Substitutions in a nanobody directed at an XRE family transcriptional regulator

Target, an XRE family transcriptional regulator: MKTAIDERILSLPRYLKKNGKIKRIQEFYDEVGISKQRFNKIKKQDISDINAHFTVEQIHKIGKAYDIDFNWIFGRADAEIKTKSKQ

Starting nanobody (numbered sequentially, like the target): QVQLQESGGGLEQPGGSLRLSCATSGVISDLDVIGWYRQAPGKQRELVATFIDEDTAYYADFVEGRFTISRDNAKNTVYLQMNGLRPEDTAVYYCHARLRSPGLPRALHYWGQGTQVTVSS

The two are predicted to dock like this:
């Protein structure tokens, strides 16, 4: 069973790499405290019958480490991936 | 929009081999997953093999080591090497891609037109 939270987090490693926030996807796994194997297990939830999800601690680490708006992570319809930056 | 074009299907004898190719219009390393499904007449489409990241492949149990998925990122192409073909492998084989992005409410799925593989009994 996939959730909006899982879907949004699963989209992050590639996005962060393309935006220069990380150089390799492994940096995301290390920062979050998740193994590649566990991340891929969550990723397989819509191509297999697997029930795995990100933990609250992992969600918190993601938002803090990469300055991601928690309202976006939790699926608020009008939230943007990042809080508007101070200029 | 990702477009997928399969090729390499055909008629084979049991025990034979075929190599399927899937050319993509997009950058294959940008895709969340890319791989192969198949559908025999009157059956549901089923996963055959797929990459779930750049160097990790997932295979359906029925493959039993007979098929190998591979990719060439420079050519934006994914391949399915099919060895030890059996009559029950007869199906239309579809290339499938999944795109996941923060700007999308959920993942997008793309399918090719399919290529027929027929293994005569």
């Amino acid at each position: 069973m996939k959730t909006a939270i899982d879907e949004r987090i699963l989209s992050l490693p590639r996005y962060l790499k393309k935006n220069g926030k990380i150089k390799r996807i492994q940096e995301f796994y290390d920062e979050v405290g998740i193994s590649k194997q566990r991340f891929n297990k969550i990723k397989k939830q819509d191509i297999s019958d697997i029930n795995a999800h990100f933990t609250v601690e992992q969600i918190h680490k993601i938002g803090k480490a990469y300055d991601i708006d928690f309202n976006w992570i939790f699926g608020r319809a009008d939230a943007e991936i990042k809080t508007k930056s101070k200029q | 929009q990702v477009q997928l074009q399969e090729s390499g299907g055909g008629l084979e004898q049991p025990g034979g081999s075929l190599r399927l190719s899937c050319a993509t219009s997009g950058v294959i390393s940008d895709l969340d997953v890319i791989g192969w499904y198949r559908q025999a007449p009157g059956k549901q489409r089923e996963l055959v093999a797929t990459f779930i990241d750049e160097d990790t492949a997932y295979y359906a149990d029925f493959v039993e080591g007979r098929f190998t998925i591979s990719r060439d990122n420079a050519k934006n192409t994914v391949y399915l090497q099919m060895n030890g073909l059996r009559p029950e492998d007869t199906a239309v084989y579809y290339c499938h891609a999944r795109l996941r992005s923060p700007g999308l409410p959920r993942a997008l799925h793309y399918w090719g037109q399919g290529t027929q593989v027929t293994v005569s009994s």

All structures and binding effects described here were computed, and none was measured experimentally.

Trial 1. Predicted binding after L31E and D53E was greatly reduced relative to the starting design, which remained the incumbent. L31 in CDR1 had made a backbone hydrogen bond to target R14, while D53 in CDR2 had formed a salt bridge with target K36 and a hydrogen bond to N40. The variant could not be placed reliably on the target. Glutamate preserved the charge at 53, so its extra length or the new charge at 31 may have been responsible.

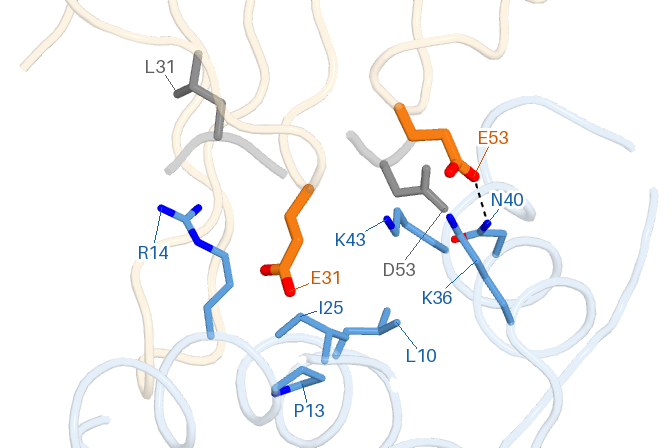
L31E and D53E near target R14, K36 and N40, with old side chains in gray, new ones in orange and target residues in blue. Here and below, any dashes link polar atoms that lie close in one sampled model; the discussion ignores those that don't recur across predictions.

Trial 2. Modelling of D53W with P102W indicated severely impaired binding, and the pair was discarded. P102 in CDR3 had nestled against target S11, Y15, W72 and I81. No dependable bound structure emerged. Tryptophan may have been too bulky for this site, and at 53 it removed the charge that paired with target K36.

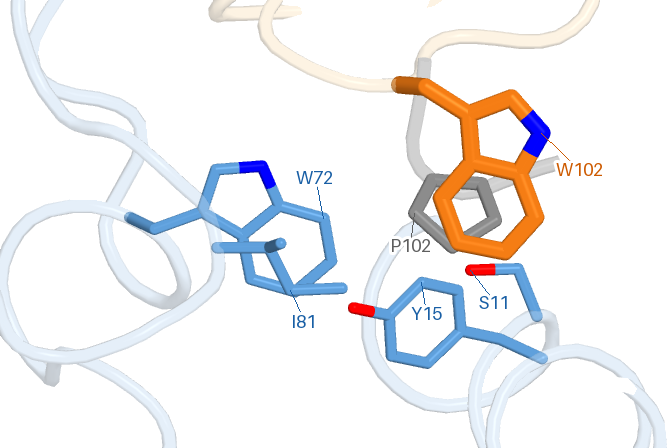
P102W with target S11, Y15, W72 and I81.

Trial 3. The D53Y and R100Q substitutions were predicted to reduce affinity sharply and were not kept. R100 in CDR3 had formed a salt bridge with target E7 and lain against helical residues L10 and S11. The variant's placement was uncertain. Both replacements were neutral, so each removed a charge pair, but their effects could not be separated.

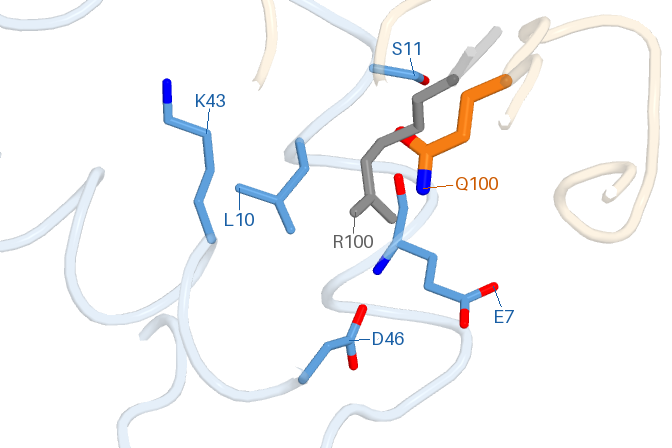
R100Q with target E7, L10 and S11.

Trial 4. The variant carrying V33Y and D53R was predicted to be a far weaker binder than the incumbent and was dropped. V33 in CDR1 had only grazed target K43. No reliable complex was obtained, but arginine at 53 would be expected to repel target K36, and tyrosine at 33 may have caused crowding.

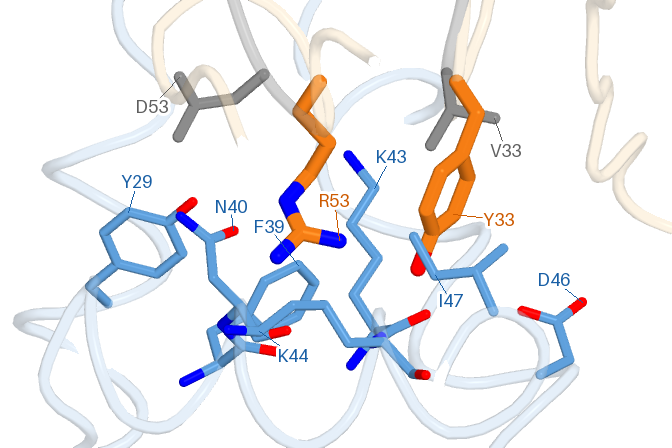
V33Y and D53R, laid onto the earlier design's pose, with target N40, K43, K44 and I47.

Trial 5. Predicted binding after G103Y and A107P, both in CDR3, was improved, and this variant became the incumbent. G103 had made no consistent contact, whereas Y103 rested on target Y15 and I81. P107 sat against target E7, which alanine had scarcely reached. Binder Y58 gained contact with target I47, while hydrogen bonds from the D30 backbone to target R14 and from R98 to the backbone of target K43 were lost. Added nonpolar contact or a stiffer loop could explain the gain, which could not be assigned to either substitution alone.

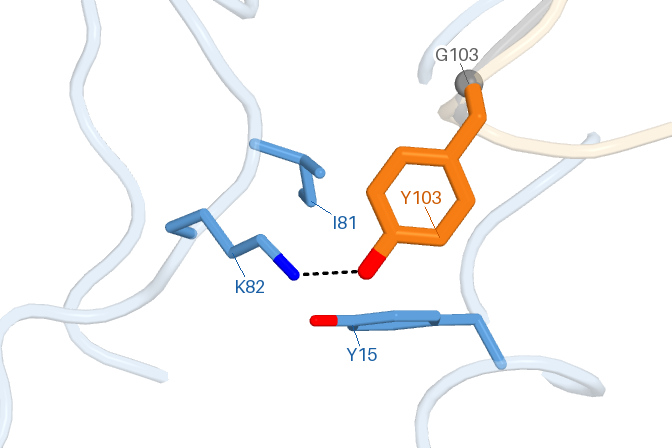
G103Y with target Y15, I81 and K82.

Trial 6. Modelling of Y58F with Y103R indicated essentially unaltered binding, and the incumbent stood. F58 in CDR2 retained the tyrosine's contacts with target K44 and I47, suggesting that the hydroxyl was dispensable. R103 left target I81 and only brushed Y15, and binder D55 lost its salt bridge with target K36. Unless the two substitutions offset each other, the ring at 103 was not essential.

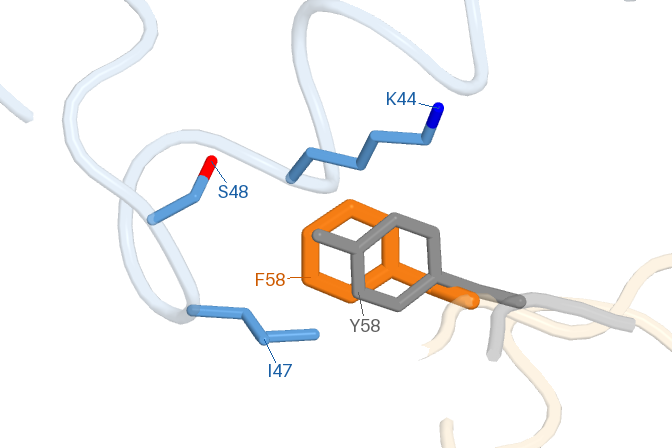
Y58F with target K44, I47 and S48.

Trial 7. The R100K substitution was predicted to reduce affinity drastically and was rejected. R100 had paired with target E7 and lain along L10 and S11, despite the like charge of target K2 nearby. With lysine, the binding mode could not be established. Positive charge alone thus appeared insufficient, and the longer reach and flat guanidinium group of arginine may have mattered.

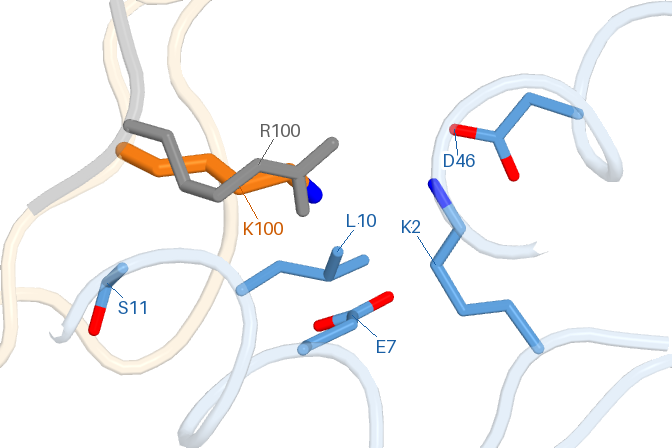
R100K with target K2, E7, L10, S11 and D46.

Trial 8. The variant with S29N and D30L in CDR1 was predicted to be a weaker binder than the incumbent and was set aside. N29 preserved the backbone hydrogen bond from S29 to target R14. D30 had formed a salt bridge with target K18, whereas L30 made only marginal contact with R14. Removing an acid beside these basic residues was a plausible cause, although it was not tested separately.

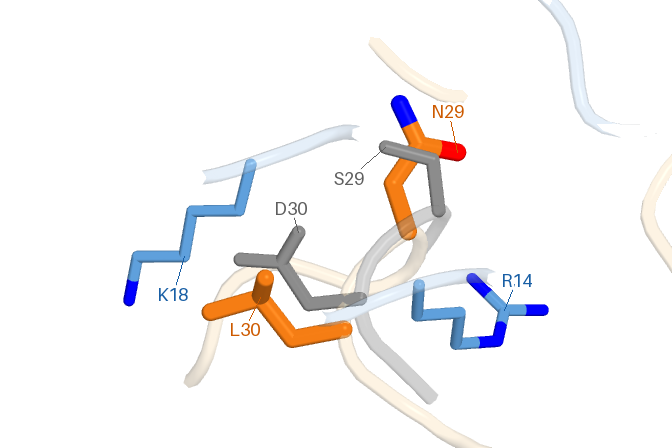
S29N and D30L with target R14 and K18.

Trial 9. Predicted binding after I52L in CDR2 was improved, and the substitution was carried forward. Like isoleucine, leucine lay against target N40 and K44 and hydrogen-bonded to K43 through its backbone. Binder D32 gained packing against target K43 and R98 regained its hydrogen bond to that residue's backbone, while Y58 lost contact with target I47. Moving the side-chain branch outward may have seated the binder better on this helical surface.

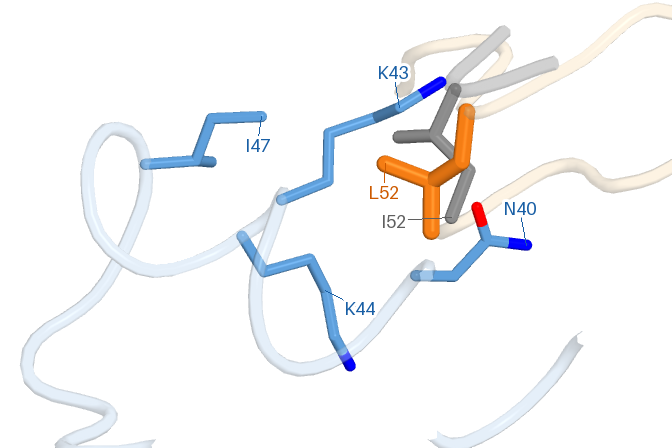
I52L with target N40, K43, K44 and I47.

Trial 10. Modelling of Y58D indicated little change in binding, so tyrosine was retained. Aspartate maintained contact with target K44 and added a salt bridge to it. The new charge pair may merely have compensated for the lost ring and the cost of stripping water from the charges.

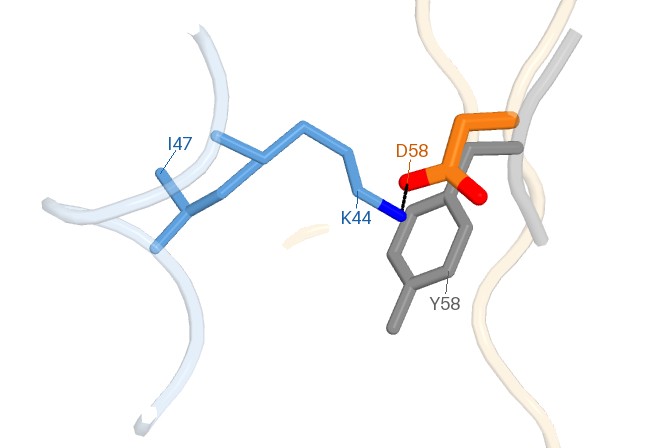
Y58D with target K44 and I47.

Trial 11. The T50E and R100K substitutions were predicted to reduce affinity severely and were not adopted. T50 in CDR2 had made no persistent target contact, while R100 had engaged target E7, L10 and S11. The variant yielded no trustworthy bound arrangement. R100K alone had behaved similarly, so little could be inferred about T50E.

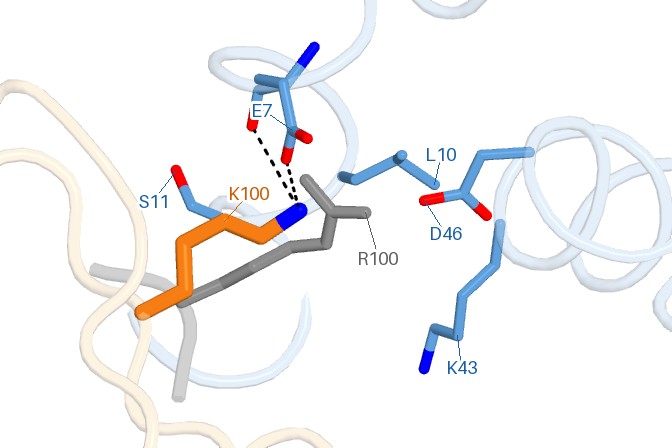
R100K with target E7, L10, S11, K43 and D46.

Trial 12. The variant with R98D and R100Q in CDR3 was predicted to be a weaker binder than the incumbent and was discarded. R98 had paired with target D46 and hydrogen-bonded to the K43 backbone; D98, perhaps repelled by D46, made no lasting contact. Of R100's target partners, Q100 kept only S11. Binder D32 switched its salt bridge from target K43 to R14, and Y58 regained target I47. The lost charge pairs probably contributed, but the contacts did not explain why the penalty was milder than for R100K.

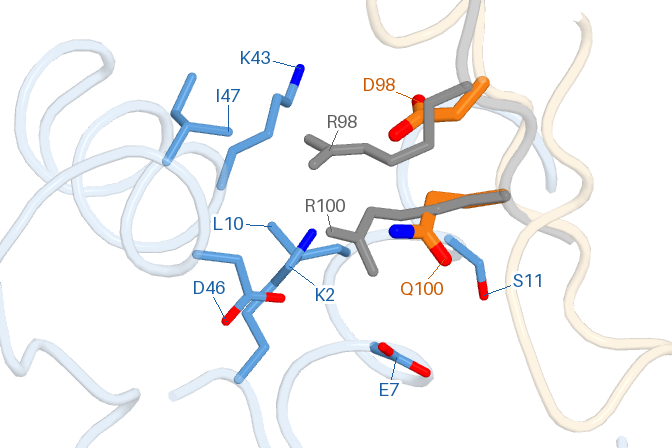
R98D and R100Q with target E7, L10, S11, K43 and D46.

Trial 13. Predicted binding after V33I and R98L was improved, making this variant the incumbent. Valine had scarcely reached target K43 and I47, whereas the longer I33 fitted against both and against D46. L98 replaced arginine's salt bridge and hydrogen bond with packing on target D46. Binder D32 gained a salt bridge with target R14 but lost packing on K43, and R100 settled against target E7. Closer nonpolar packing seemed to outweigh the lost polar contacts, although neither substitution was isolated.

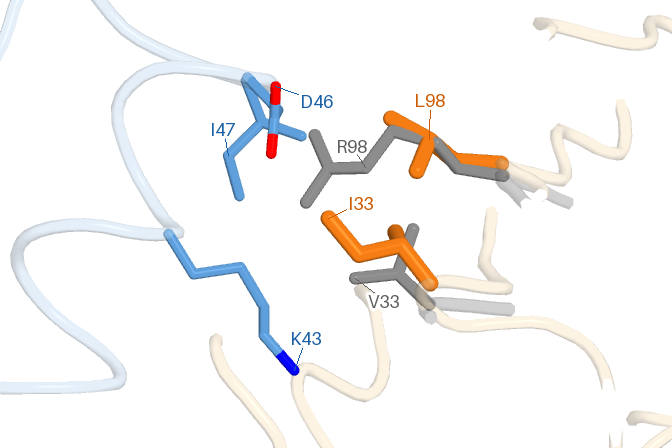
V33I and R98L with target K43, D46 and I47.

Trial 14. Modelling of S29Y with P107W indicated strongly impaired binding, and neither was kept. Y29 retained the backbone hydrogen bond to target R14. W107 spread over target K2, E7 and D46, where proline had contacted only E7, but binder R100 lost both its salt bridge and its packing with E7. The indole may have disrupted a more valuable interaction than any it supplied.

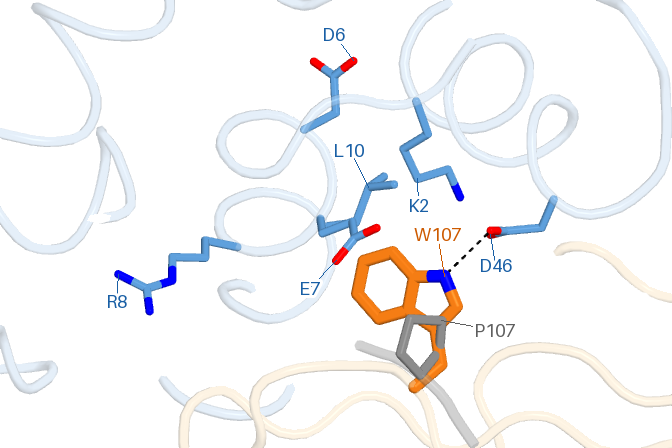
P107W with target K2, E7, L10 and D46.

Trial 15. The D30G and R100K substitutions were predicted to reduce affinity greatly, leaving the incumbent in place. D30 had by then only skimmed target R14; G30 made a backbone hydrogen bond to it, while binder L31 lost its own. R100 had bridged target E7 and D46. K100 kept D46, L10 and S11 but lost E7, consistent with lysine being unable to span both acids.

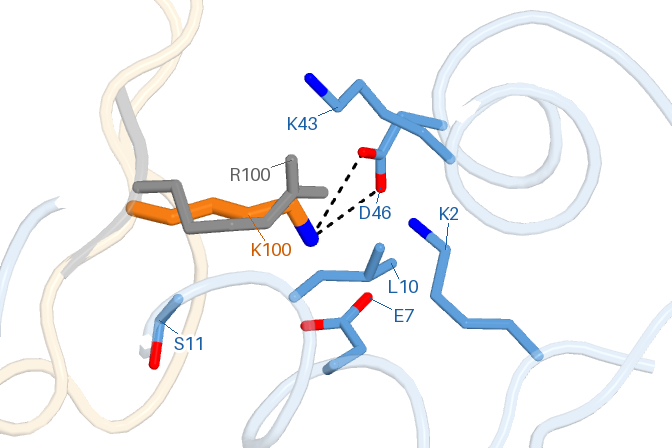
R100K with target E7, L10, S11 and D46.

Trial 16. The R106F variant was predicted to bind about as well as the incumbent and was not carried forward. Both side chains at this CDR3 position made only glancing contact with target E7, suggesting a peripheral site. Binder D55 regained its salt bridge with target K36 and P102 made a backbone hydrogen bond to target W72, while Y103 lost contact with target Y15.

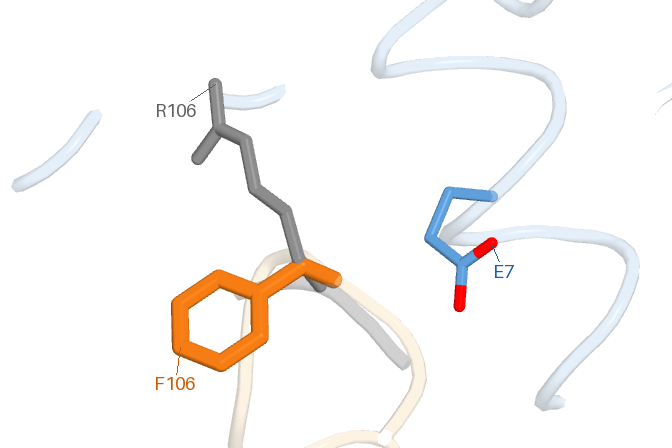
R106F with target E7.

Trial 17. Predicted binding after L98F was reduced, and leucine was retained. Both side chains rested against target D46, so the contacts did not account for the difference. The larger, rigid ring may have fitted less well beside that carboxylate.

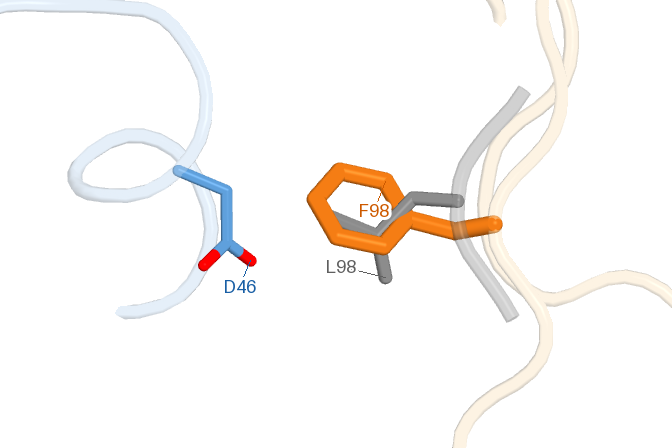
L98F with target D46.

Trial 18. Modelling of D32Y in CDR1 indicated heavily impaired binding, and it was rejected. D32 had formed salt bridges with target R14 and K43. Tyrosine instead lay against target L10 and K43 and hydrogen-bonded to D46 and, through its backbone, to K43. Binder D55 regained target K36, but I33 lost contact with target K43 and P107 with target E7. The ring's contacts apparently could not replace a negative charge between two basic residues, and its bulk may have displaced its neighbours.

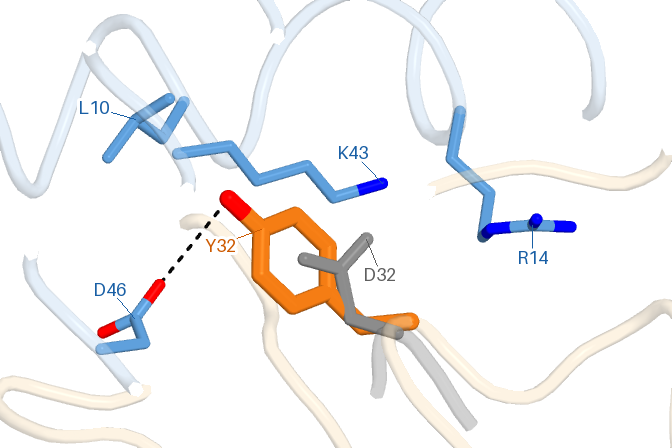
D32Y with target L10, R14, K43 and D46.

The best design overall was that of trial 13, carrying V33I, I52L, R98L, G103Y and A107P. It had a confidently modelled interface and was predicted to bind far better than the starting nanobody.

Final sequence: QVQLQESGGGLEQPGGSLRLSCATSGVISDLDIIGWYRQAPGKQRELVATFLDEDTAYYADFVEGRFTISRDNAKNTVYLQMNGLRPEDTAVYYCHALLRSPYLPRPLHYWGQGTQVTVSS

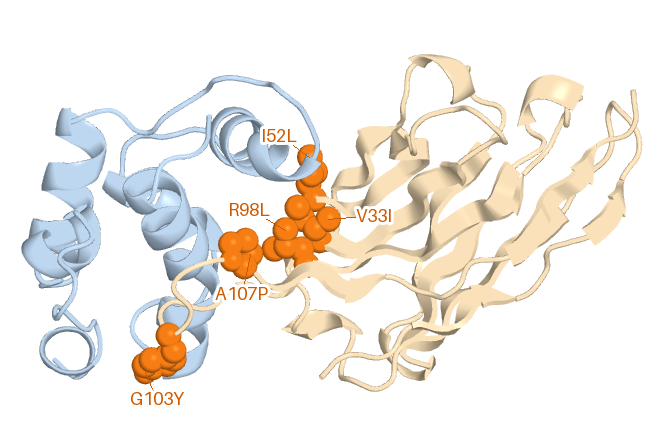
The whole final complex, with the target in pale blue, the binder in pale orange and side chains that differ from the start as orange spheres.

The predictions favored a binder with a few precisely placed charges: aspartate at 32 between target R14 and K43, and arginine at 100, reaching target E7 and D46 while lying on L10 and S11. Aspartate at 53, facing target K36 and N40, also appeared worth keeping, although it was never changed alone. The backbone at binder positions 29 and 31 held target R14.

Around these charges, the predictions favored medium-sized aliphatic side chains, with binder I33, L52 and L98 covering the helical target surface from N40 to I47. Binder P102 and Y103 covered the patch around target Y15 and I81, and P107 met target E7. Binder positions 58 and 106, and probably 103, tolerated quite different side chains. The clearest changes to avoid were lysine at 100, tyrosine at 32 and phenylalanine at 98, with tryptophan at 102 or 107 suspect from paired substitutions. Added contacts brought no predicted benefit when they came at the expense of the salt bridges made by binder D32 or R100.